A binder for this site on a bacterial putative 5'(3')-deoxyribonucleotidase had to satisfy two kinds of chemistry at once. Exposed aromatic and aliphatic side chains offered nonpolar surface to bury, but they lay among charged groups and loop backbone that would need polar partners once water was displaced.

Target sequence: MNNLEKKIVYVDMDFTLCDFGASYLQYKQLHPEEAFPHSVPGFFIGLAPTLGAIETFQWLNEKQDIDLYILTAPSIRNPHSYTEKRLWVEKHLGLEAAYKLIISPNKGLNKGHYLIDDYTEGKGQENFEGKILQFGSKEFPDWKSVQSFFERGY

Starting binder: QSLLDQLEAEERYAEMSAPFVARLLAEIRARRALDDGDDDGDDGLLELDPATRAEVSAKVRDFMRSVRKRFPALADFF

Folding the sequences together gives this model.
Amino acid sequence: MNNLEKKIVYVDMDFTLCDFGASYLQYKQLHPEEAFPHSVPGFFIGLAPTLGAIETFQWLNEKQDIDLYILTAPSIRNPHSYTEKRLWVEKHLGLEAAYKLIISPNKGLNKGHYLIDDYTEGKGQENFEGKILQFGSKEFPDWKSVQSFFERGY
Amino acid sequence: QSLLDQLEAEERYAEMSAPFVARLLAEIRARRALDDGDDDGDDGLLELDPATRAEVSAKVRDFMRSVRKRFPALADFF
């Protein structure tokens, strides 16, 4: 049956696809005087993927009944964060994923069925009408758990 | 006055983040010493075993969440 309705799935970047935490701490170890590593040019493009992020994103993207987007808030005080997040997506996920990148200060403006995000509020997530899979929670501690959720049916 | 509020929040954040980072780095260093026996302490944080790296990331995430809640004036940085 041709897919009459796709499930719209959003994936966050910071602390979800991107290992913001380890990179932040490593930067602070090297440059303890810098209060805001995430305001330094180069910080966002240099983030490592979280374990399993690339593989699970690609696995989700191959499903014909899923319309997969990246939904990330910008670091407003770092104008480079917009460009560097766009470049990160292309570097790790390819140019086709860049067509699916949404940079928005208010995630609740986007209609969809699922949001994979480490927060449930603060950037408009509290107004998202679909289901939030909270990355890093007890229920969704890692990408393997996210994949298991989608394997069981959506 | 929102600029003044932001400068004050930045100062408070710097005072909070420095000891948080120091404690977390000390915990990582101590854990490496116990797990490996000998740890010279120059390994990169991104080379930690997957479980330890995830725990480090979760602690930073929780700290950043607490900062966002306590200091709304810093929301533009996070």

The 78-residue minibinder met the site with two helices, the loop connecting them and a C-terminal tail. All structures and changes in binding described here were predicted, not measured. Each variant was compared with the parent sequence, meaning the best design up to that point.

## Variant 1: R61D/F77L

With R61D/F77L, computed binding went down sharply. In the parent, binder R61 on helix 2 lay against target F15, D118 and Y119, while tail residue F77 met target F36 and R77. The variant could not be placed reliably, so its contacts were unknown. An aspartate might have repelled target D118, but the two effects could not be separated.

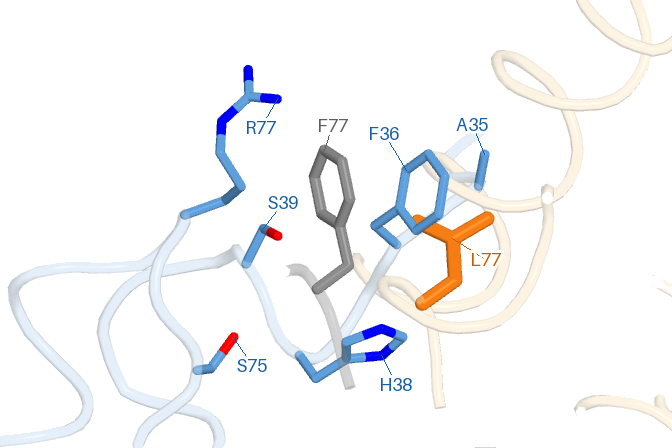
F77L near target F36, H38 and R77, with the variant laid onto the parent's pose (old side chain gray, new orange, target residues blue). These views use one predicted model apiece and draw its polar contacts as dashes; the text goes by what most predictions agree on, which may be fewer bonds.

## Variant 2: E10F/Y13N

E10F/Y13N, in helix 1, ranked worse. Both positions still touched target F36, and binder N13 kept the hydrogen bond to the target A35 backbone. However, it lost tyrosine's packing on A35 and bond to target Y24, and some tail contacts disappeared. The smaller side chain may have covered this aromatic patch less well, although E10F could also have contributed.

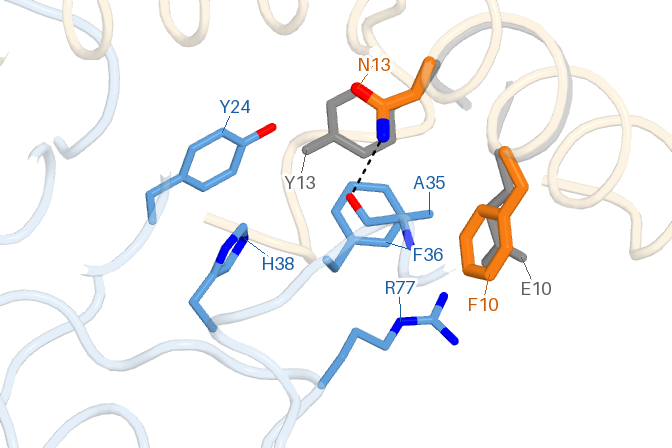
Y13N and E10F beside target Y24, A35 and F36.

## Variant 3: Q6L/L46V

Q6L/L46V left computed binding about the same. Leucine could not reproduce the hydrogen bond from binder Q6 to target R77, and the shorter V46 in the connecting loop lost contact with target A22 and A48. These interactions seemed dispensable in this parent, which was retained.

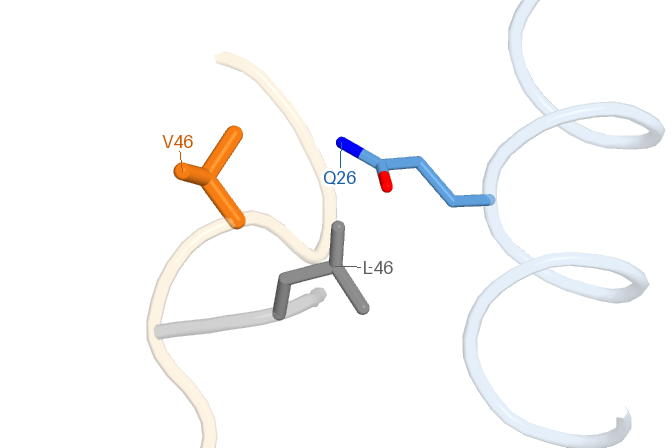
L46V near target Q26, with the old binder laid onto the new pose.

## Variant 4: L24I/R65L

L24I/R65L ranked level with the parent sequence. Binder I24 rested on target L25 as leucine had. On helix 2, L65 stayed against target Y119 but gave up a hydrogen bond there and the salt bridge to target E121. That charge pair may have added little, as is common where water competes.

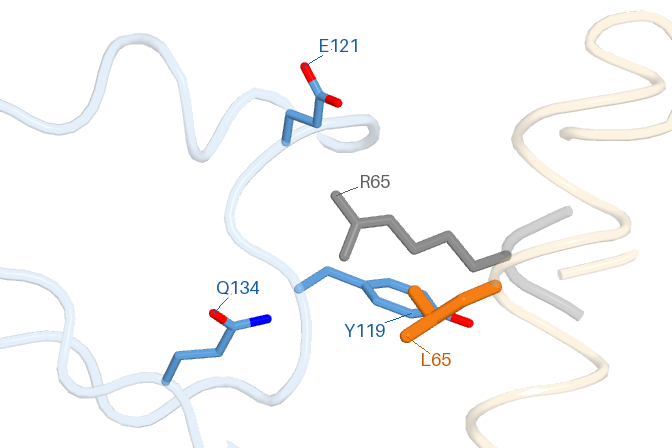
R65L with target Y119, E121 and Q134.

## Variant 5: R53M/L74S

R53M/L74S was predicted neither to stabilize nor to destabilize the complex. Methionine removed binder R53's salt bridge to target D19 and hydrogen bond to the target P49 backbone, while binder position 74 had hardly engaged the target anyway. New contacts from the connecting loop to target Q29 and L30 may have offset the losses.

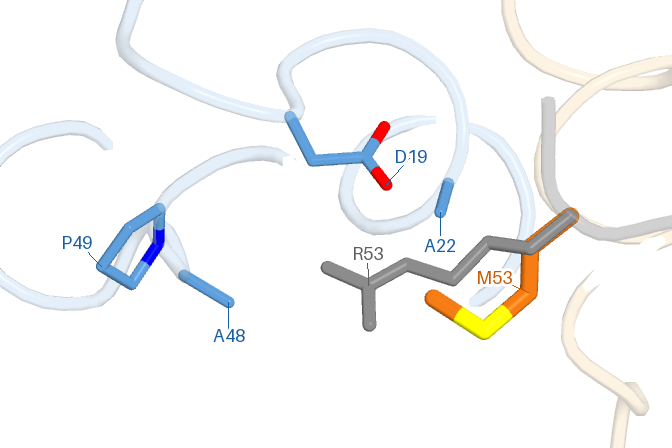
R53M among target D19, A22 and P49.

## Variant 6: L45W/R61M

The modelled interface deteriorated with L45W/R61M. Binder W45 kept leucine's contact with target Q26 but not with target L25. Binder M61 still reached target F15 and D118, yet no longer engaged Y119. A bulky ring fitting poorly in the loop, the loss of arginine's reach and charge, or both could explain the decline.

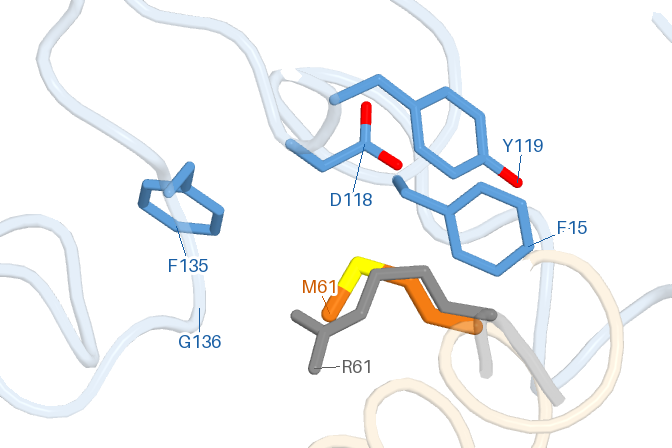
R61M beside target F15, D118 and Y119.

## Variant 7: V21L/L25Y

V21L/L25Y was equivalent to the parent by the score. Binder Y25 preserved the packing on target L25 and Q29 and added hydrogen bonds to their backbone. Binder L21, however, only grazed target L25 and K28, where valine had sat closely. Gains and losses along helix 1 may have cancelled.

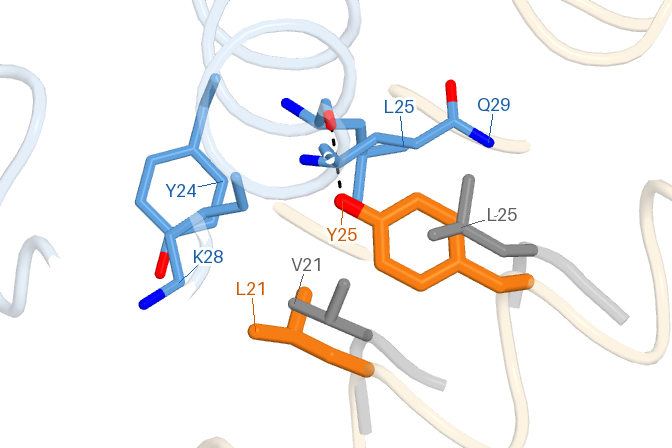
L25Y and V21L facing target L25, K28 and Q29.

## Variant 8: L74Q/F77Y

L74Q/F77Y made no appreciable difference to the ranking. Binder Q74 found no lasting partner, and Y77 kept target R77 but lost F36 and the backbone hydrogen bonds. The tail's contacts were redistributed, perhaps evenly: binder F78 took over target F36, and binder D76 traded its backbone pairing for a salt bridge to target K123.

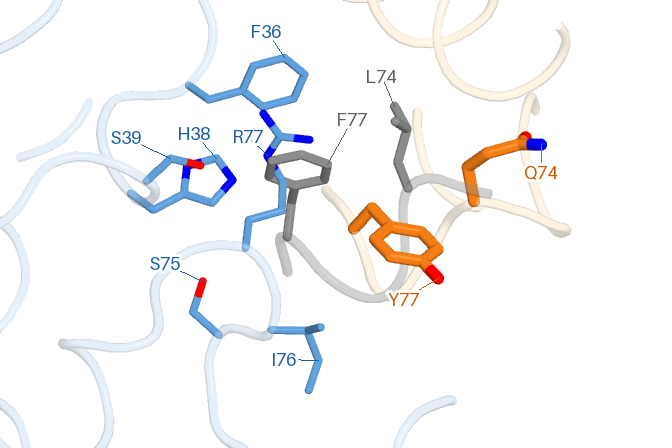
F77Y and L74Q near target F36, I76 and R77.

## Variant 9: M64L/F77Y

The modelled interface improved with M64L/F77Y, which became the parent sequence. On helix 2, M64 had touched only target Y24, whereas L64 also reached target F20. This time binder Y77 retained target F36, R77 and the backbone bond to H38. Branched leucine plausibly fitted the aromatic pair better, although neither substitution was tested alone.

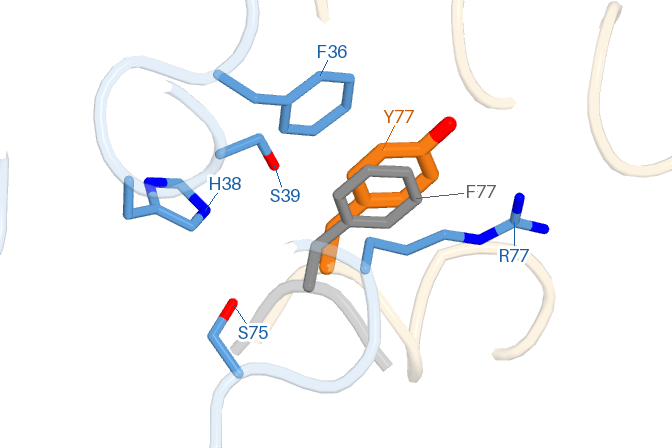
F77Y with target F36, H38 and R77.

## Variant 10: L25H/Y77P

Computed binding held steady with L25H/Y77P. Binder H25 kept leucine's packing and added a hydrogen bond to the target L25 backbone. Proline, lacking both an aromatic ring and a backbone NH, lost tyrosine's contacts with target F36, H38 and R77. A new salt bridge from binder E10 to target R77 may have helped compensate.

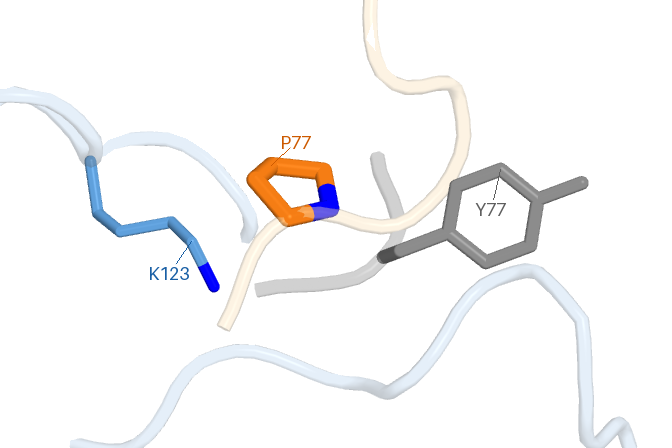
Y77P near target K123, with the old binder laid onto the new pose.

## Variant 11: V21T/L45I

V21T/L45I was predicted to stabilize the complex and was carried forward. Binder T21, shaped much like valine, stayed on target L25 and K28. Binder I45 added target A22 to its packing partners, and the backbones of I45 and L46 both bonded to target Q26. Binder S17 also gained a hydrogen bond to target K28. A better-seated connecting loop was a likely reason, but the credit belonged to the pair.

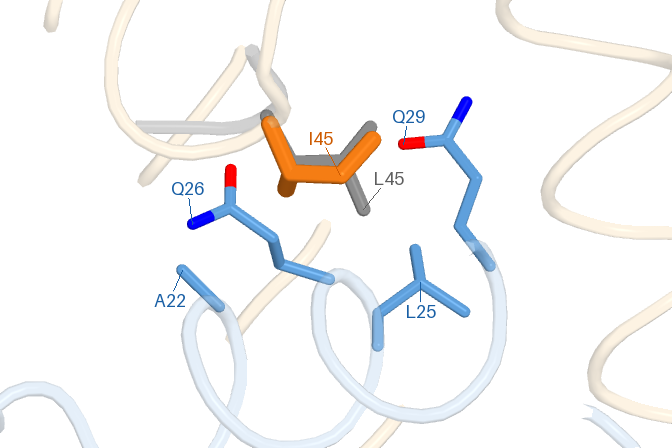
L45I against target A22, L25 and Q26.

## Variant 12: A75Y/D76H

A75Y/D76H ranked alongside the new parent. Binder Y75 lay against target K123, which alanine had scarcely reached. Binder H76 remained on target I76 and R77 but lost the salt bridge to R77 and the backbone pairing with I76. The tail apparently exchanged polar interactions for packing of similar value.

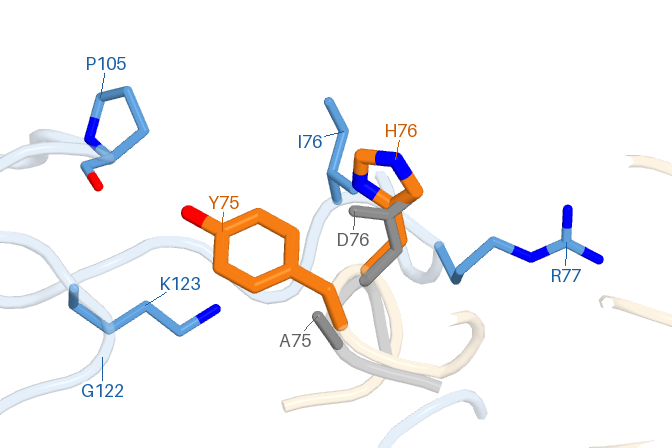
D76H and A75Y beside target I76, R77 and K123.

## Variant 13: Y13F/L46V

Y13F/L46V was inferior by the score. Without the hydroxyl, binder F13 kept its packing but lost the hydrogen bonds to target Y24 and A35. Binder V46 shifted from target A22 and Q26 to Q29, and binder I45 left target A22 and L25. Since L46V had been tolerated in variant 3, any cost from it may have depended on the loop's newer arrangement.

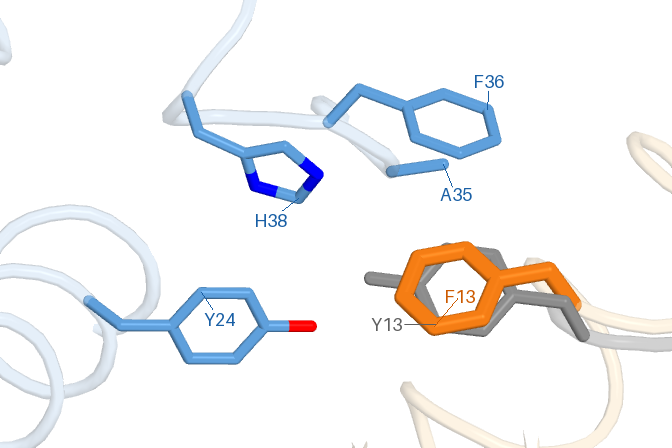
Y13F with target Y24, A35 and F36.

## Variant 14: L3A/Y13F

L3A/Y13F left computed binding essentially unchanged. Binder position 3 made no lasting target contact in either form. F13 again lacked tyrosine's hydrogen bonds, but its ring sat against target F36 and H38. This suggested that the hydroxyl was dispensable, and that the previous decline owed more to L46V or to the combination.

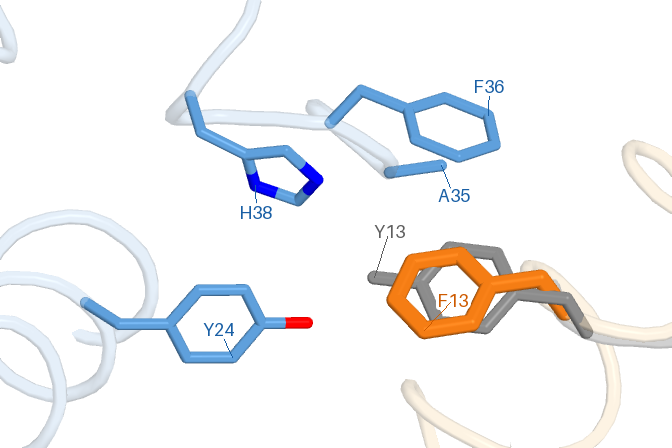
Y13F near target Y24, F36 and H38.

## Variant 15: I28L/R70K

With I28L/R70K, the ranking stayed about where it was. Binder position 28 only brushed target L25 before and after, and position 70 had no persistent target partner. Both substitutions conserved side-chain character outside the main interface, which probably explained the neutral result.

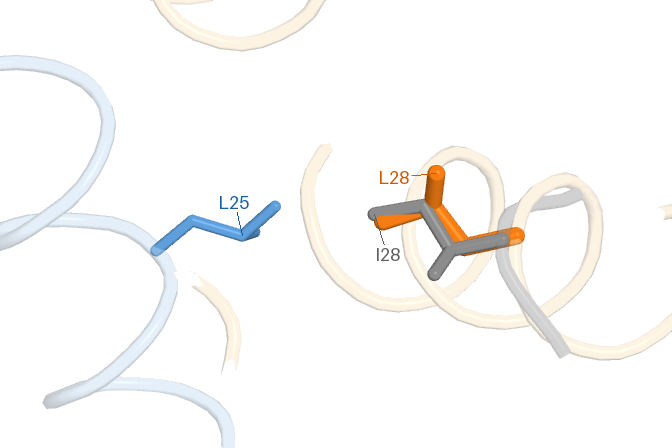
I28L next to target L25.

## Variant 16: D76T/Y77I

D76T/Y77I was comparable to the parent by the score. Binder T76 held on to target I76 but lost its interactions with target R77, which formed a salt bridge with binder E10 instead. Binder I77 covered target F36 and R77 as tyrosine had, suggesting that an aromatic ring was not essential there.

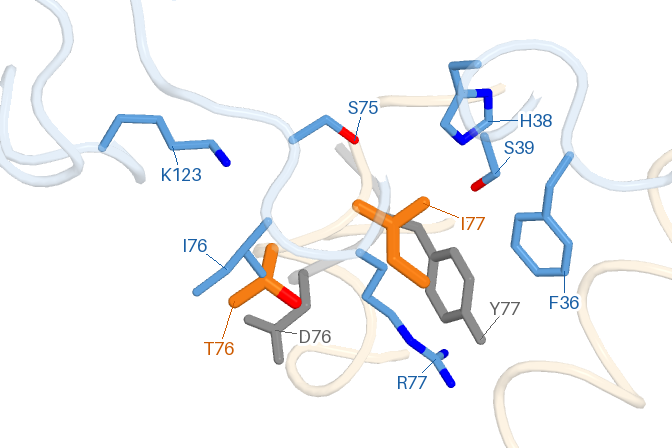
Y77I and D76T among target F36, S75, I76 and R77.

## Variant 17: Y13A/R53L

Y13A/R53L was predicted to destabilize the complex. Binder A13 made only glancing contact with target F36 and none of tyrosine's hydrogen bonds, while L53 lost the polar links to target D19 and P49. Because removing R53 had been tolerated in variant 5, the missing ring at position 13 was the likelier cause, though it was not isolated.

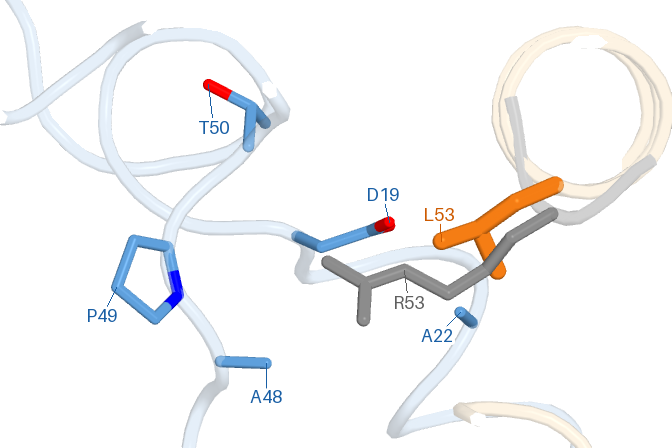
R53L beside target D19, A22 and P49.

## Variant 18: I45R/L46R

Computed binding went down with I45R/L46R. The parent's aliphatic pair had covered target A22, L25 and Q26, with backbone bonds to Q26. Binder R45 merely skimmed Q26, and R46 made no lasting contact. Long, charged side chains were probably poor partners for this largely nonpolar stretch of helix.

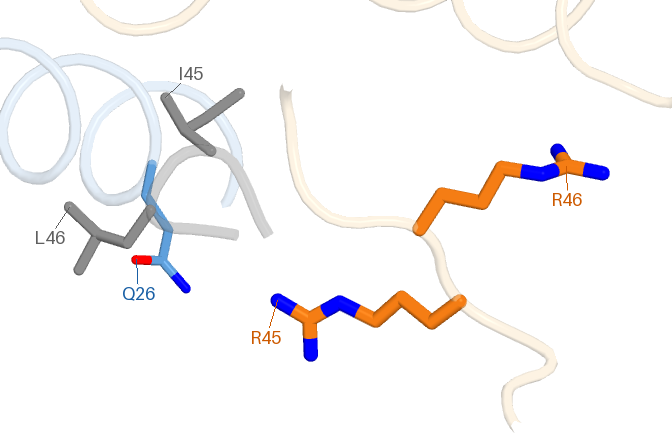
I45R and L46R near target Q26, with the old binder laid onto the new pose.

## What the predictions favored

The best design overall was variant 11, which carried V21T/L45I/M64L/F77Y, ranked better than the start and had a confidently predicted interface.

Final binder: QSLLDQLEAEERYAEMSAPFTARLLAEIRARRALDDGDDDGDDGILELDPATRAEVSAKVRDFLRSVRKRFPALADYF

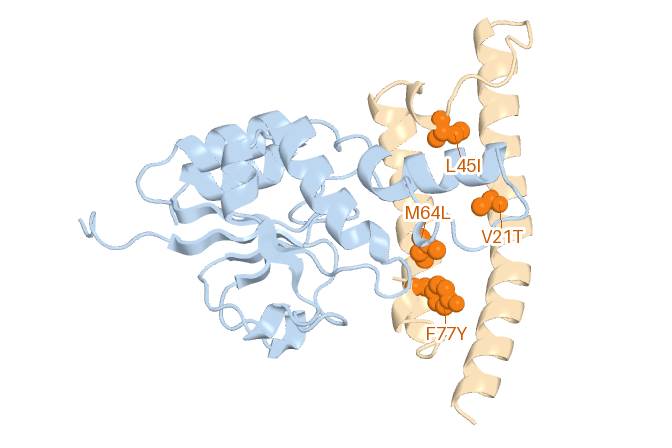
The whole final complex, with the target pale blue, the binder pale orange and side chains that differ from the start as orange spheres.

The predictions favored close, mostly nonpolar packing along the target helix from F20 to Q29. That meant leucine at binder position 64, a compact branched residue at 21, and isoleucine and leucine at 45 and 46, with their backbone bonded to target Q26. They also favored an aromatic ring at binder position 13 against target F36, and keeping arginine at 61 beside target F15 and D118. All these preferences were inferred from paired substitutions.

The salt bridges from binder positions 53, 65 and 76 appeared replaceable, and position 77 accepted varied side chains. The changes to avoid were those found in designs that ranked worse: small residues at 13, aspartate or methionine at 61, tryptophan at 45, arginines at 45 and 46, and valine at 46 once the loop had settled against target Q26.